User: What chemical problem does this site pose for a binder?

Expert: The target is a DUF429 domain-containing protein from unclassified Alphaproteobacteria, possibly just one domain of it. The site, mostly strands and loops, mixes aromatic and aliphatic side chains with charged ones, so a binder has to cover greasy surface while leaving nearby charges paired or in water. Every structure and outcome here comes from computation, and none from experiment.

User: We begin with an 86-residue minibinder.

Target sequence: MPFDCTPVTEKQVCSASGNTLGIGINSWLAEPVRSRAIPPWYVSRRPECVGAAVAVLSRARELISDERRWCKRAFAVAWLDIPVHAGSRFARRYCALGAIKRAGRELGLPVDDANRALEWQTIIPVAGWNDDRKRTHADVIVAFDAAIAALDAMPVY

Starting binder: GINLKKFAVPESEEDYKKFRKRVLEEYGGKIDPELLEMENFLELLKKRYEYVKKNEKGEKAEIYLKLLKEWIERMEKAIEKKKASQ

Predicted structure:
């Protein structure tokens, strides 16, 4: 294809809000990120696989750490919110899934466990969760942190 | 003006960083790197428009061409506005 960065028009539909914001149980200490423990059958538990999922999530979080680089209703957009593929060199803003896809491409790592770890924290499909009208950027960052914390806490072999 | 065609289109994030560094080194801030990337994106949209116009048929293609034309016009205006503010 002569145009690897072809704009796309696919739209994600918002369905239900899954608020995974951490709440502090212990107010006299810095509050840890609240996260749902990942069942051992849900993602690959090999150290290299857990490491890859953490790397992908960490890079994706970094990509959208500035609220102005996060978006709804598209995996990625260029200037003027023109939708583009998440792998496009012209991508400027990403939804949560677009950021993961971009990070996986950048790192040369599989994204399935990263996607699943994040979805475990959002409870509903991440695309709909990200696009919810009431969804905030802070919610998204908290969910990434919760997913990373859950992966870091997993017993590996 | 500066001949943007002499710069290869970056194919990866690393290539983009090299391209941006080279532009800054060779022109010492004479080129707005974001404006350069916006013009590259406009060129991509125009190439996509011509490709679809030549190679695709049907109602979906006609709708997409209308979107592409709209996006091209918006990008042209955005680029002109950015040049005027330089």
């Amino acid at each position: 294809m002569p145009f690897d960065c072809t704009p796309v028009t696919e739209k994600q539909v918002c369905s239900a809000s899954g608020n995974t914001l951490g709440i502090g149980i212990n107010s006299w200490l810095a509050e840890p990120v609240r996260s749902r423990a990942i069942p051992p059958w849900y993602v690959s538990r090999r150290p290299e696989c857990v490491g890859a999922a953490v790397a992908v999530l960490s890079r994706a979080r970094e990509l959208i750490s500035d609220e102005r680089r996060w978006c709804k209703r598209a995996f990625a957009v260029a200037w003027l919110d023109i939708p583009v593929h998440a792998g496009s060199r012209f991508a400027r803003r990403y939804c949560a899934l677009g950021a993961i896809k971009r990070a996986g491409r950048e790192l040369g790592l599989p994204v399935d466990d990263a996607n699943r770890a994040l979805e475990w924290q959002t409870i509903i499909p991440v695309a709909g969760w990200n696009d919810d009208r009431k969804r905030t950027h802070a919610d998204v960052i908290v969910a990434f942190d919760a997913a990373i914390a859950a992966l870091d806490a997993m017993p590996v072999y | 003006g500066i001949n943007l065609k002499k710069f290869a289109v970056p194919e990866s994030e690393e290539d983009y960083k090299k391209f941006r560094k080279r532009v800054l080194e060779e022109y010492g801030g004479k080129i707005d790197p974001e404006l350069l990337e916006m013009e590259n994106f406009l060129e991509l949209l125009k190439k996509r428009y011509e490709y679809v116009k030549k190679n695709e048929k049907g109602e979906k293609a006609e709708i997409y061409l209308k979107l592409l034309k709209e996006w091209i016009e918006r990008m042209e205006k955005a680029i002109e506005k950015k040049k005027a503010s330089q």

Call the best design so far the parent. Does E34R, in helix 2, cost us anything in binding?

Expert: Yes, predicted binding falls sharply. The binder's Glu34 hydrogen-bonds to the target's Trp79 and forms a salt bridge with its Arg92. Arginine cannot accept that hydrogen bond and would bring positive charges together. This is a plausible cause, though the variant has no reliable pose to inspect.

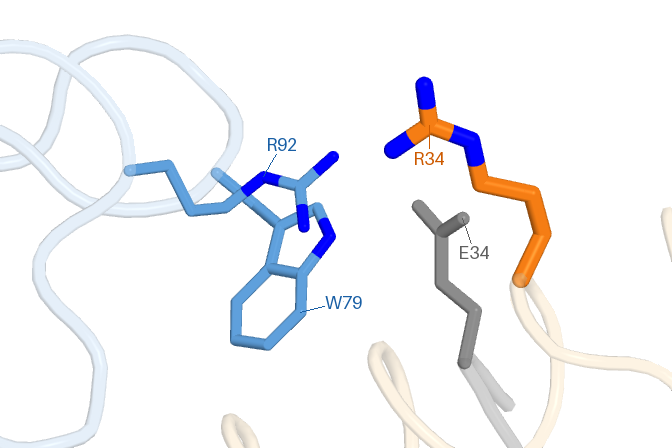
E34R near the target's Trp79 and Arg92, with the variant laid onto the parent's pose, the old side chain gray, the new one orange and target residues blue. The close-ups each come from a single predicted structure, whose polar contacts are dashed; only those that persist from model to model count as bonds in the text.

User: Does the I2R variant bind less well than the parent?

Expert: No, it is predicted to bind better, and it becomes the parent. Position 2 lies in the binder's N-terminal loop, where neither isoleucine nor arginine keeps a steady hold on the target. The pose shifts, but no contact at this position explains the gain.

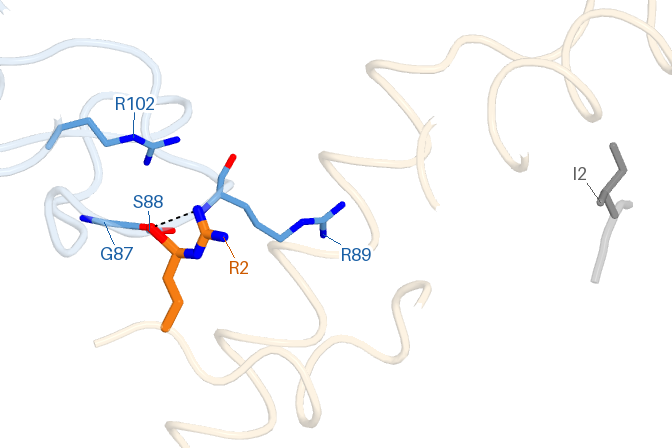
I2R with the target's Gly87, Ser88, Arg89 and Arg102, the old binder laid onto the new pose.

User: Does W71S, in helix 3, bring about stronger binding?

Expert: No, modelled binding weakens greatly. The binder's Trp71 rests against the target's Ile82 and Pro83. With serine, the binder adopts a different pose, and the small side chain only grazes the target's Trp79 and Leu80. The broad indole ring probably provides nonpolar cover that serine cannot.

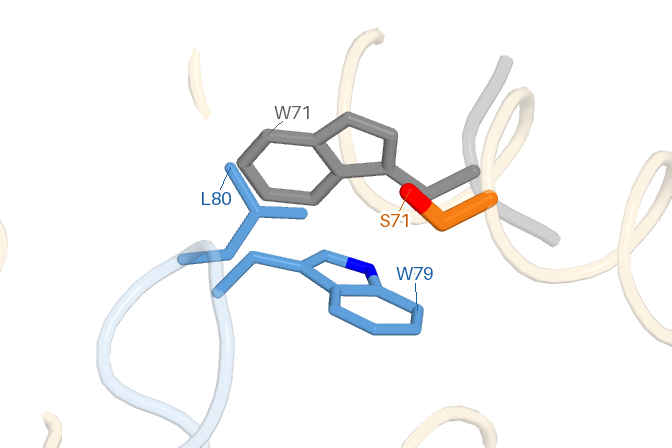
W71S beside the target's Trp79 and Leu80, with the old binder superimposed on the new pose.

User: Is there a price for E37L, in helix 2?

Expert: Yes, a steep one in predicted binding. The binder's Glu37 lies against the target's Trp79 and pairs with its Arg89. Leucine still touches Trp79, but the salt bridge disappears and the pose shifts. Nonpolar contact alone seems a poor substitute for the carboxylate.

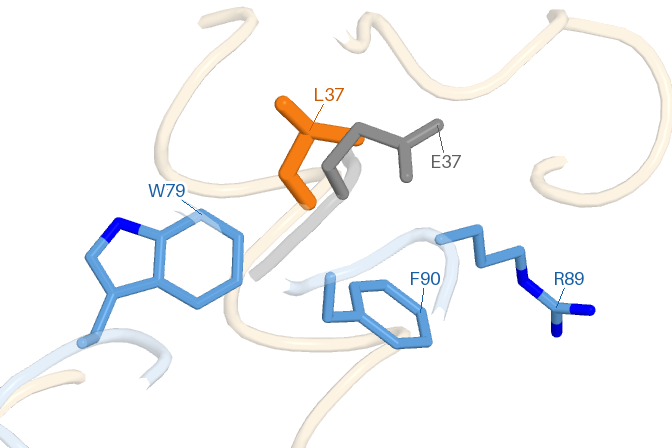
E37L among the target's Trp79, Arg89 and Phe90.

User: And with E37I, does the variant bind less well than the parent?

Expert: Yes, far less well in the prediction. Isoleucine reaches the target's Phe90 as well as Trp79, yet it too gives up the Arg89 salt bridge and shifts the pose. Both replacements remove the charge, which suggests that this spot prefers an acid to extra hydrocarbon. The parent keeps Glu37.

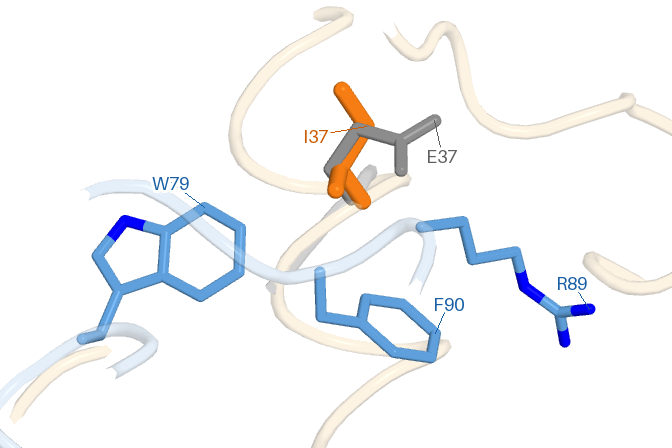
E37I with the target's Trp79, Arg89 and Phe90.

User: Does F41L, also in helix 2, strengthen binding?

Expert: No, computed binding is much weaker, and no dependable pose emerges. The binder's Phe41 sits at the heart of the hydrophobic patch, against the target's Ala78, Trp79, Ile82, Val84 and Phe90. Leucine is also nonpolar, but it is smaller and lacks a flat ring, so it probably cannot span that surface.

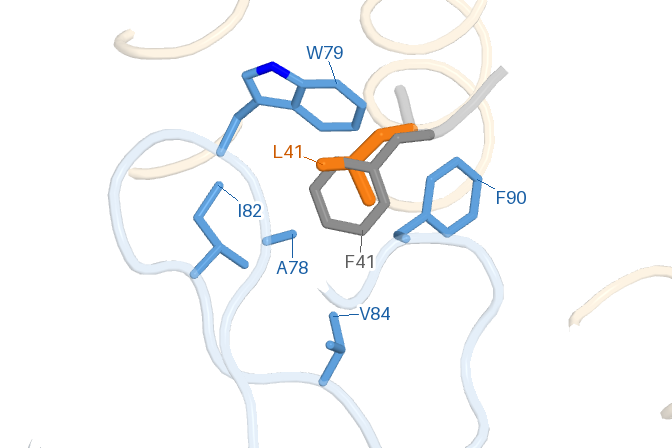
F41L amid the target's Ala78, Trp79, Ile82, Val84 and Phe90.

User: Do we give up any binding with V9A?

Expert: Yes, the predicted loss is large. Val9, in the binder's N-terminal loop, leans on the target's Arg89, whereas the alanine variant cannot be placed with confidence. Valine's branched side chain may both supply packing and help hold the loop in an extended shape.

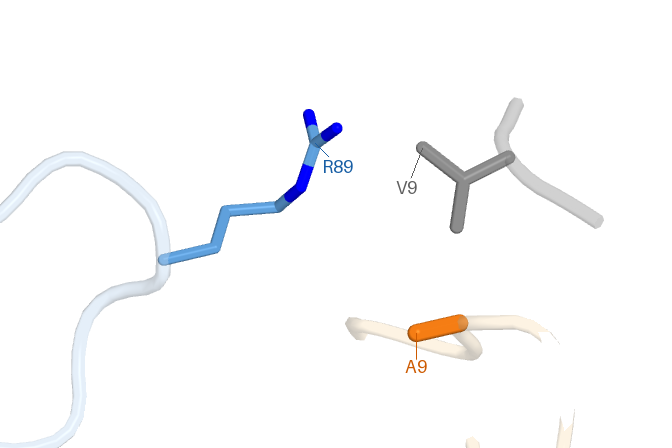
V9A near the target's Arg89, with the variant laid onto the parent's pose.

User: Is the E43Q variant a poorer binder than the parent?

Expert: No, it is expected to bind better, so the mutation is carried forward. Neither glutamate nor glutamine at this helix 2 position makes lasting contact with the target. The pose shifts, however, and the binder's loop gains contacts: Lys5 settles against the target's Arg73 and Ala74, and Ala8 against its Val84. These may account for the gain, though how removing the charge produces them is unclear.

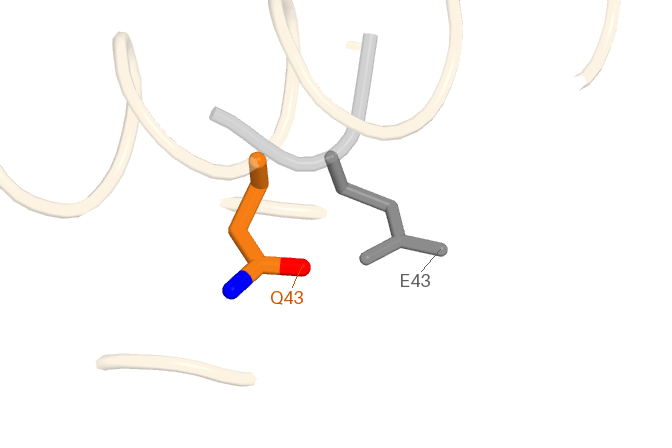
E43Q with the old binder laid onto the new pose and no target residue near enough to draw.

User: Does L45M, further along that helix, give stronger binding?

Expert: No, predicted binding drops a long way. Methionine touches the target's Ile82 just as leucine does, but the pose shifts, and the binder's Lys5 and Ala8 lose the packing they have just acquired. Leucine's compact, branched shape may seat the binder in a way that flexible methionine does not.

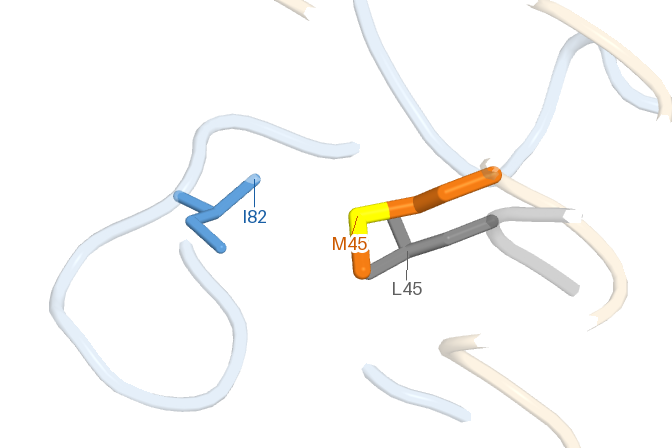
L45M beside the target's Ile82, with the old binder overlaid on the new pose.

User: Does K5R, in the N-terminal loop, cost any binding?

Expert: No, it gains binding in the model and becomes the new parent. The binder's Lys5 contacts the target's Arg73 and Ala74 and forms a salt bridge with Asp131. Arginine retains all of this and also reaches Phe75, so its longer side chain and flat guanidinium group probably fit this surface more fully. The gain comes even though the binder's Glu34 loses its salt bridge to the target's Arg92.

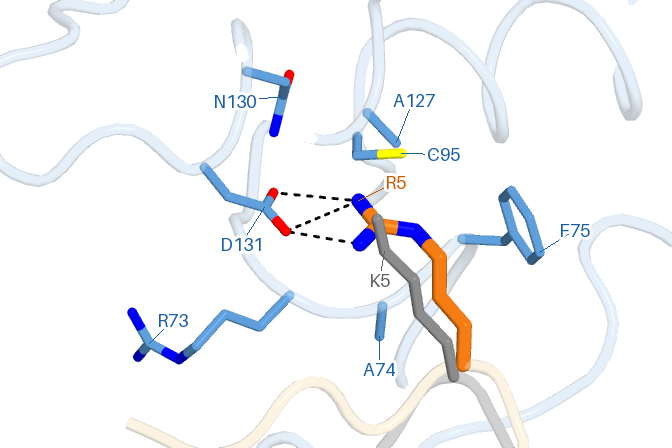
K5R with the target's Arg73, Ala74, Phe75, Cys95, Ala127, Asn130 and Asp131.

User: R2I restores the original residue at position 2. Does that variant bind less well?

Expert: No, it is predicted to bind about as well. Either side chain merely brushes the target's Arg73, and the return of the salt bridge from the binder's Glu34 to Arg92 brings no clear benefit. The parent keeps Arg2, but its earlier advantage is not evident in this background.

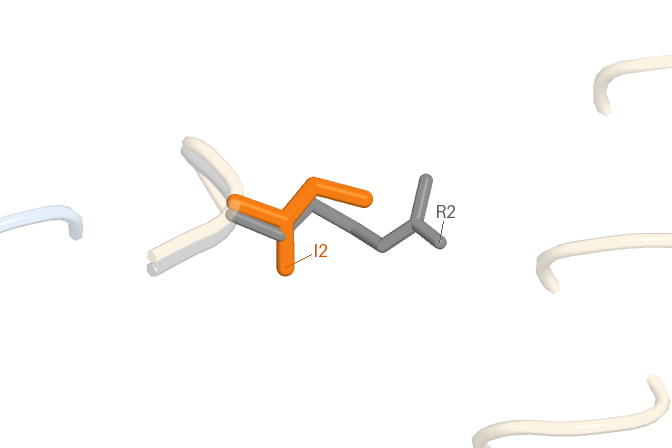
R2I, with no target residue close enough to be shown.

User: Does Y16L, in helix 1, make binding stronger?

Expert: No, computed binding roughly matches the parent's, and Tyr16 stays. Leucine lies against the target's Arg89 and Phe90 as tyrosine does. The binder's Glu37 gains contact with Phe90, while its Glu11 and Glu13 lose their salt bridges to Arg89. Either these changes offset each other or they matter little.

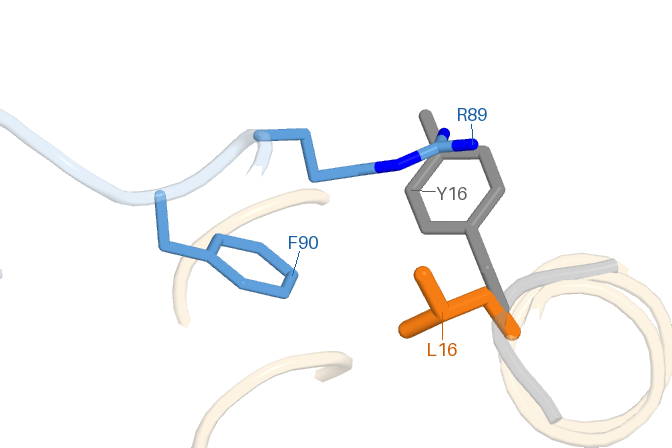
Y16L next to the target's Arg89 and Phe90.

User: Do we lose binding with R74M, in helix 3?

Expert: Yes, a great deal of predicted binding is lost. The binder's Arg74 rests on the target's Leu80, whereas methionine makes no persistent contact and the binder takes up a different pose. In the starting design, this arginine also hydrogen-bonds to the Leu80 backbone, hinting that its polar tip helps orient the helix, although that bond is not seen in the current parent.

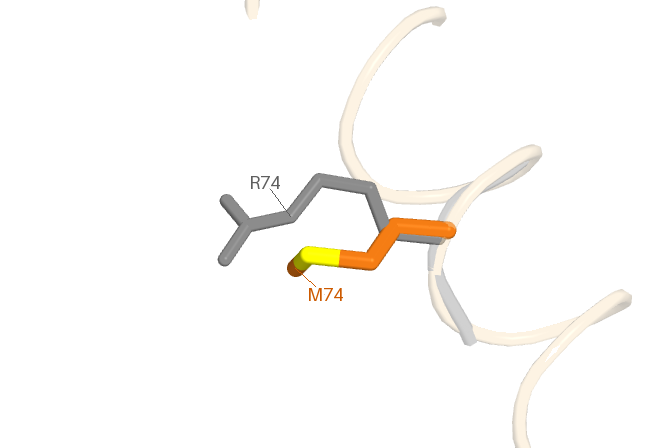
R74M with the old binder laid onto the new pose and no target residue within drawing range.

User: Does the A8T variant bind more weakly than the parent?

Expert: No, the two are about level in the prediction, so the parent is unchanged. Ala8, in the binder's loop, touches the target's Val84, and threonine adds contact with His85. There appears to be room for a slightly larger, more polar side chain, but no clear reward for it.

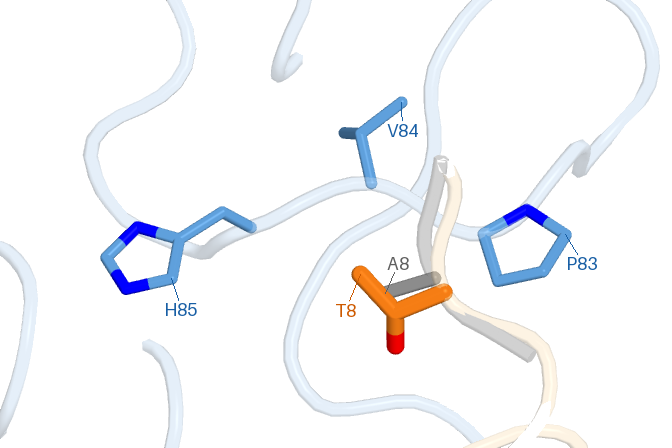
A8T alongside the target's Pro83, Val84 and His85.

User: Does L4K, in the same loop, lead to stronger binding?

Expert: No, modelled binding is far weaker, with no trustworthy pose. The binder's Leu4 sits against the target's Pro83 and makes a backbone-to-backbone hydrogen bond with its Arg73. Lysine could in principle keep that bond, so the side chain is the likelier problem: it replaces branched hydrocarbon with a flexible chain and brings a positive charge into the neighborhood of Arg73.

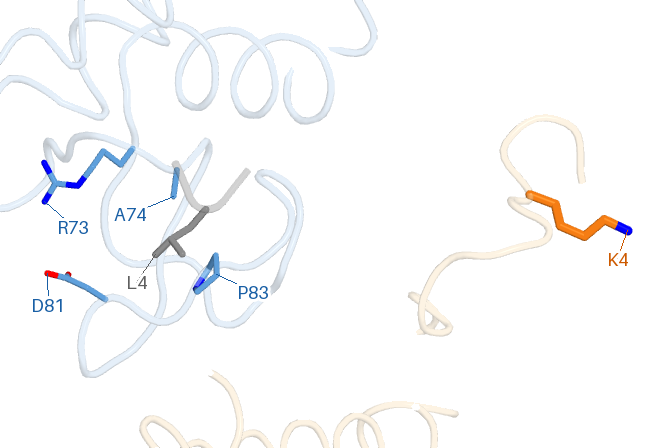
L4K with the target's Arg73, Ala74, Asp81 and Pro83, the variant laid onto the parent's pose.

User: Does M38V, in helix 2, cost us binding?

Expert: Yes, heavily, according to the prediction. The binder's Met38 lies against the target's Trp79, and the valine variant finds no convincing placement. Valine is shorter and less suited to a helix, so it may fall short of the indole ring, disturb the helix, or both.

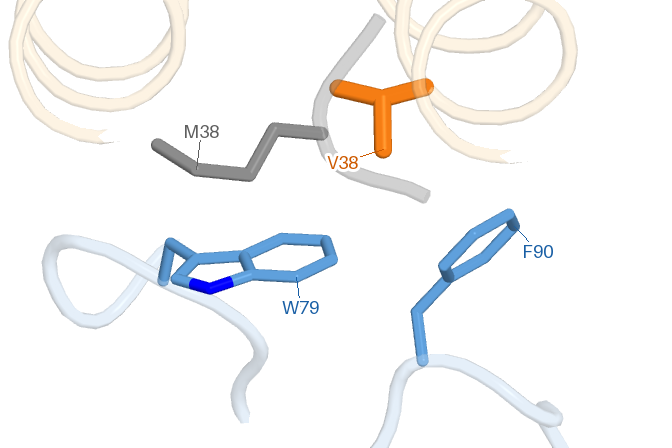
M38V near the target's Trp79 and Phe90, with the variant superimposed on the parent's pose.

User: Does the Y16I variant bind less well than the parent?

Expert: No, its expected binding is much the same, and tyrosine again stays. Isoleucine keeps contact with the target's Arg89 but not Phe90. Arg89 trades its salt bridges with the binder's Glu11 and Glu13 for one with Glu37, and ends up near the binder's like-charged Arg20. Together with Y16L, this suggests that position 16 needs no aromatic ring and that Arg89 can change partners.

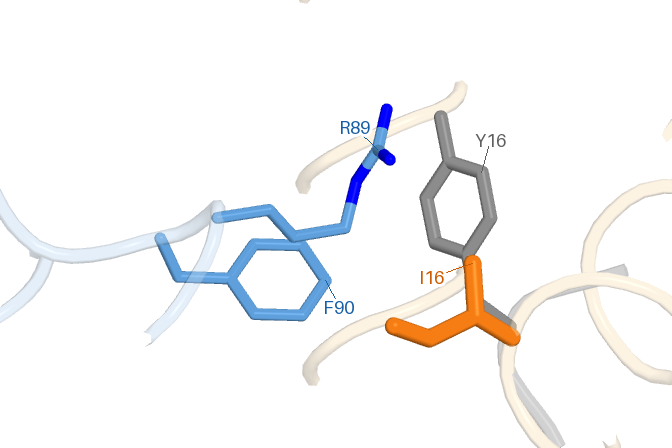
Y16I with the target's Arg89 and Phe90.

User: Which design comes out best overall?

Expert: The one carrying I2R, E43Q and K5R. It is predicted to bind far better than the starting design, and its interface is modelled with confidence.

Final binder: GRNLRKFAVPESEEDYKKFRKRVLEEYGGKIDPELLEMENFLQLLKKRYEYVKKNEKGEKAEIYLKLLKEWIERMEKAIEKKKASQ

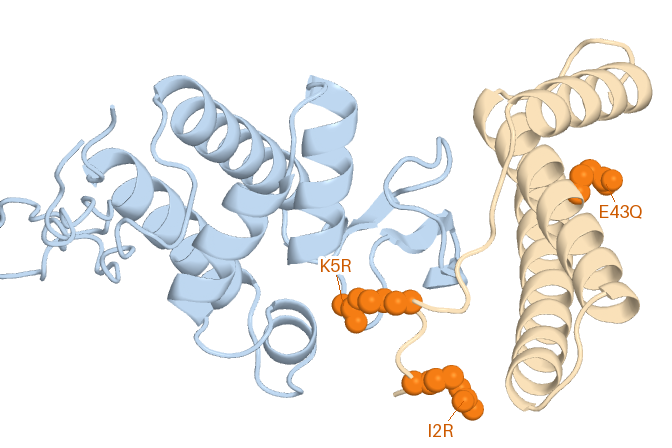
The whole final complex, with the target pale blue, the binder pale orange and the side chains that differ from the start as orange spheres.

User: So what does this target want from a binder?

Expert: The predictions favor large, well-fitted nonpolar side chains over the target's patch from Ala78 to Val84 and its Phe90. On the binder, that means aromatic Phe41 at the center, Trp71 against Ile82 and Pro83, long Met38 on Trp79 and branched Leu45 on Ile82. The binder's Met75 and Leu44 also cover this surface, though neither is varied here.

They also favor a loop that lies along the target, with nonpolar Leu4 and Val9 making backbone hydrogen bonds to the target's Arg73 and Pro83, and Arg5 reaching its Phe75 and Asp131. Around the rim, the binder does best with glutamates at 34 and 37 beside the target's Trp79, although neither keeps its salt bridge in the final model, and with Arg74 on Leu80. Neutral glutamine at 43 appears to help indirectly, while positions 2, 8 and 16 tolerate the alternatives tried.

What the predictions discourage is shrinking or reshaping the central hydrophobic side chains, trimming Val9, putting positive charge at 4 or 34, and replacing Glu37 or Arg74 with nonpolar residues.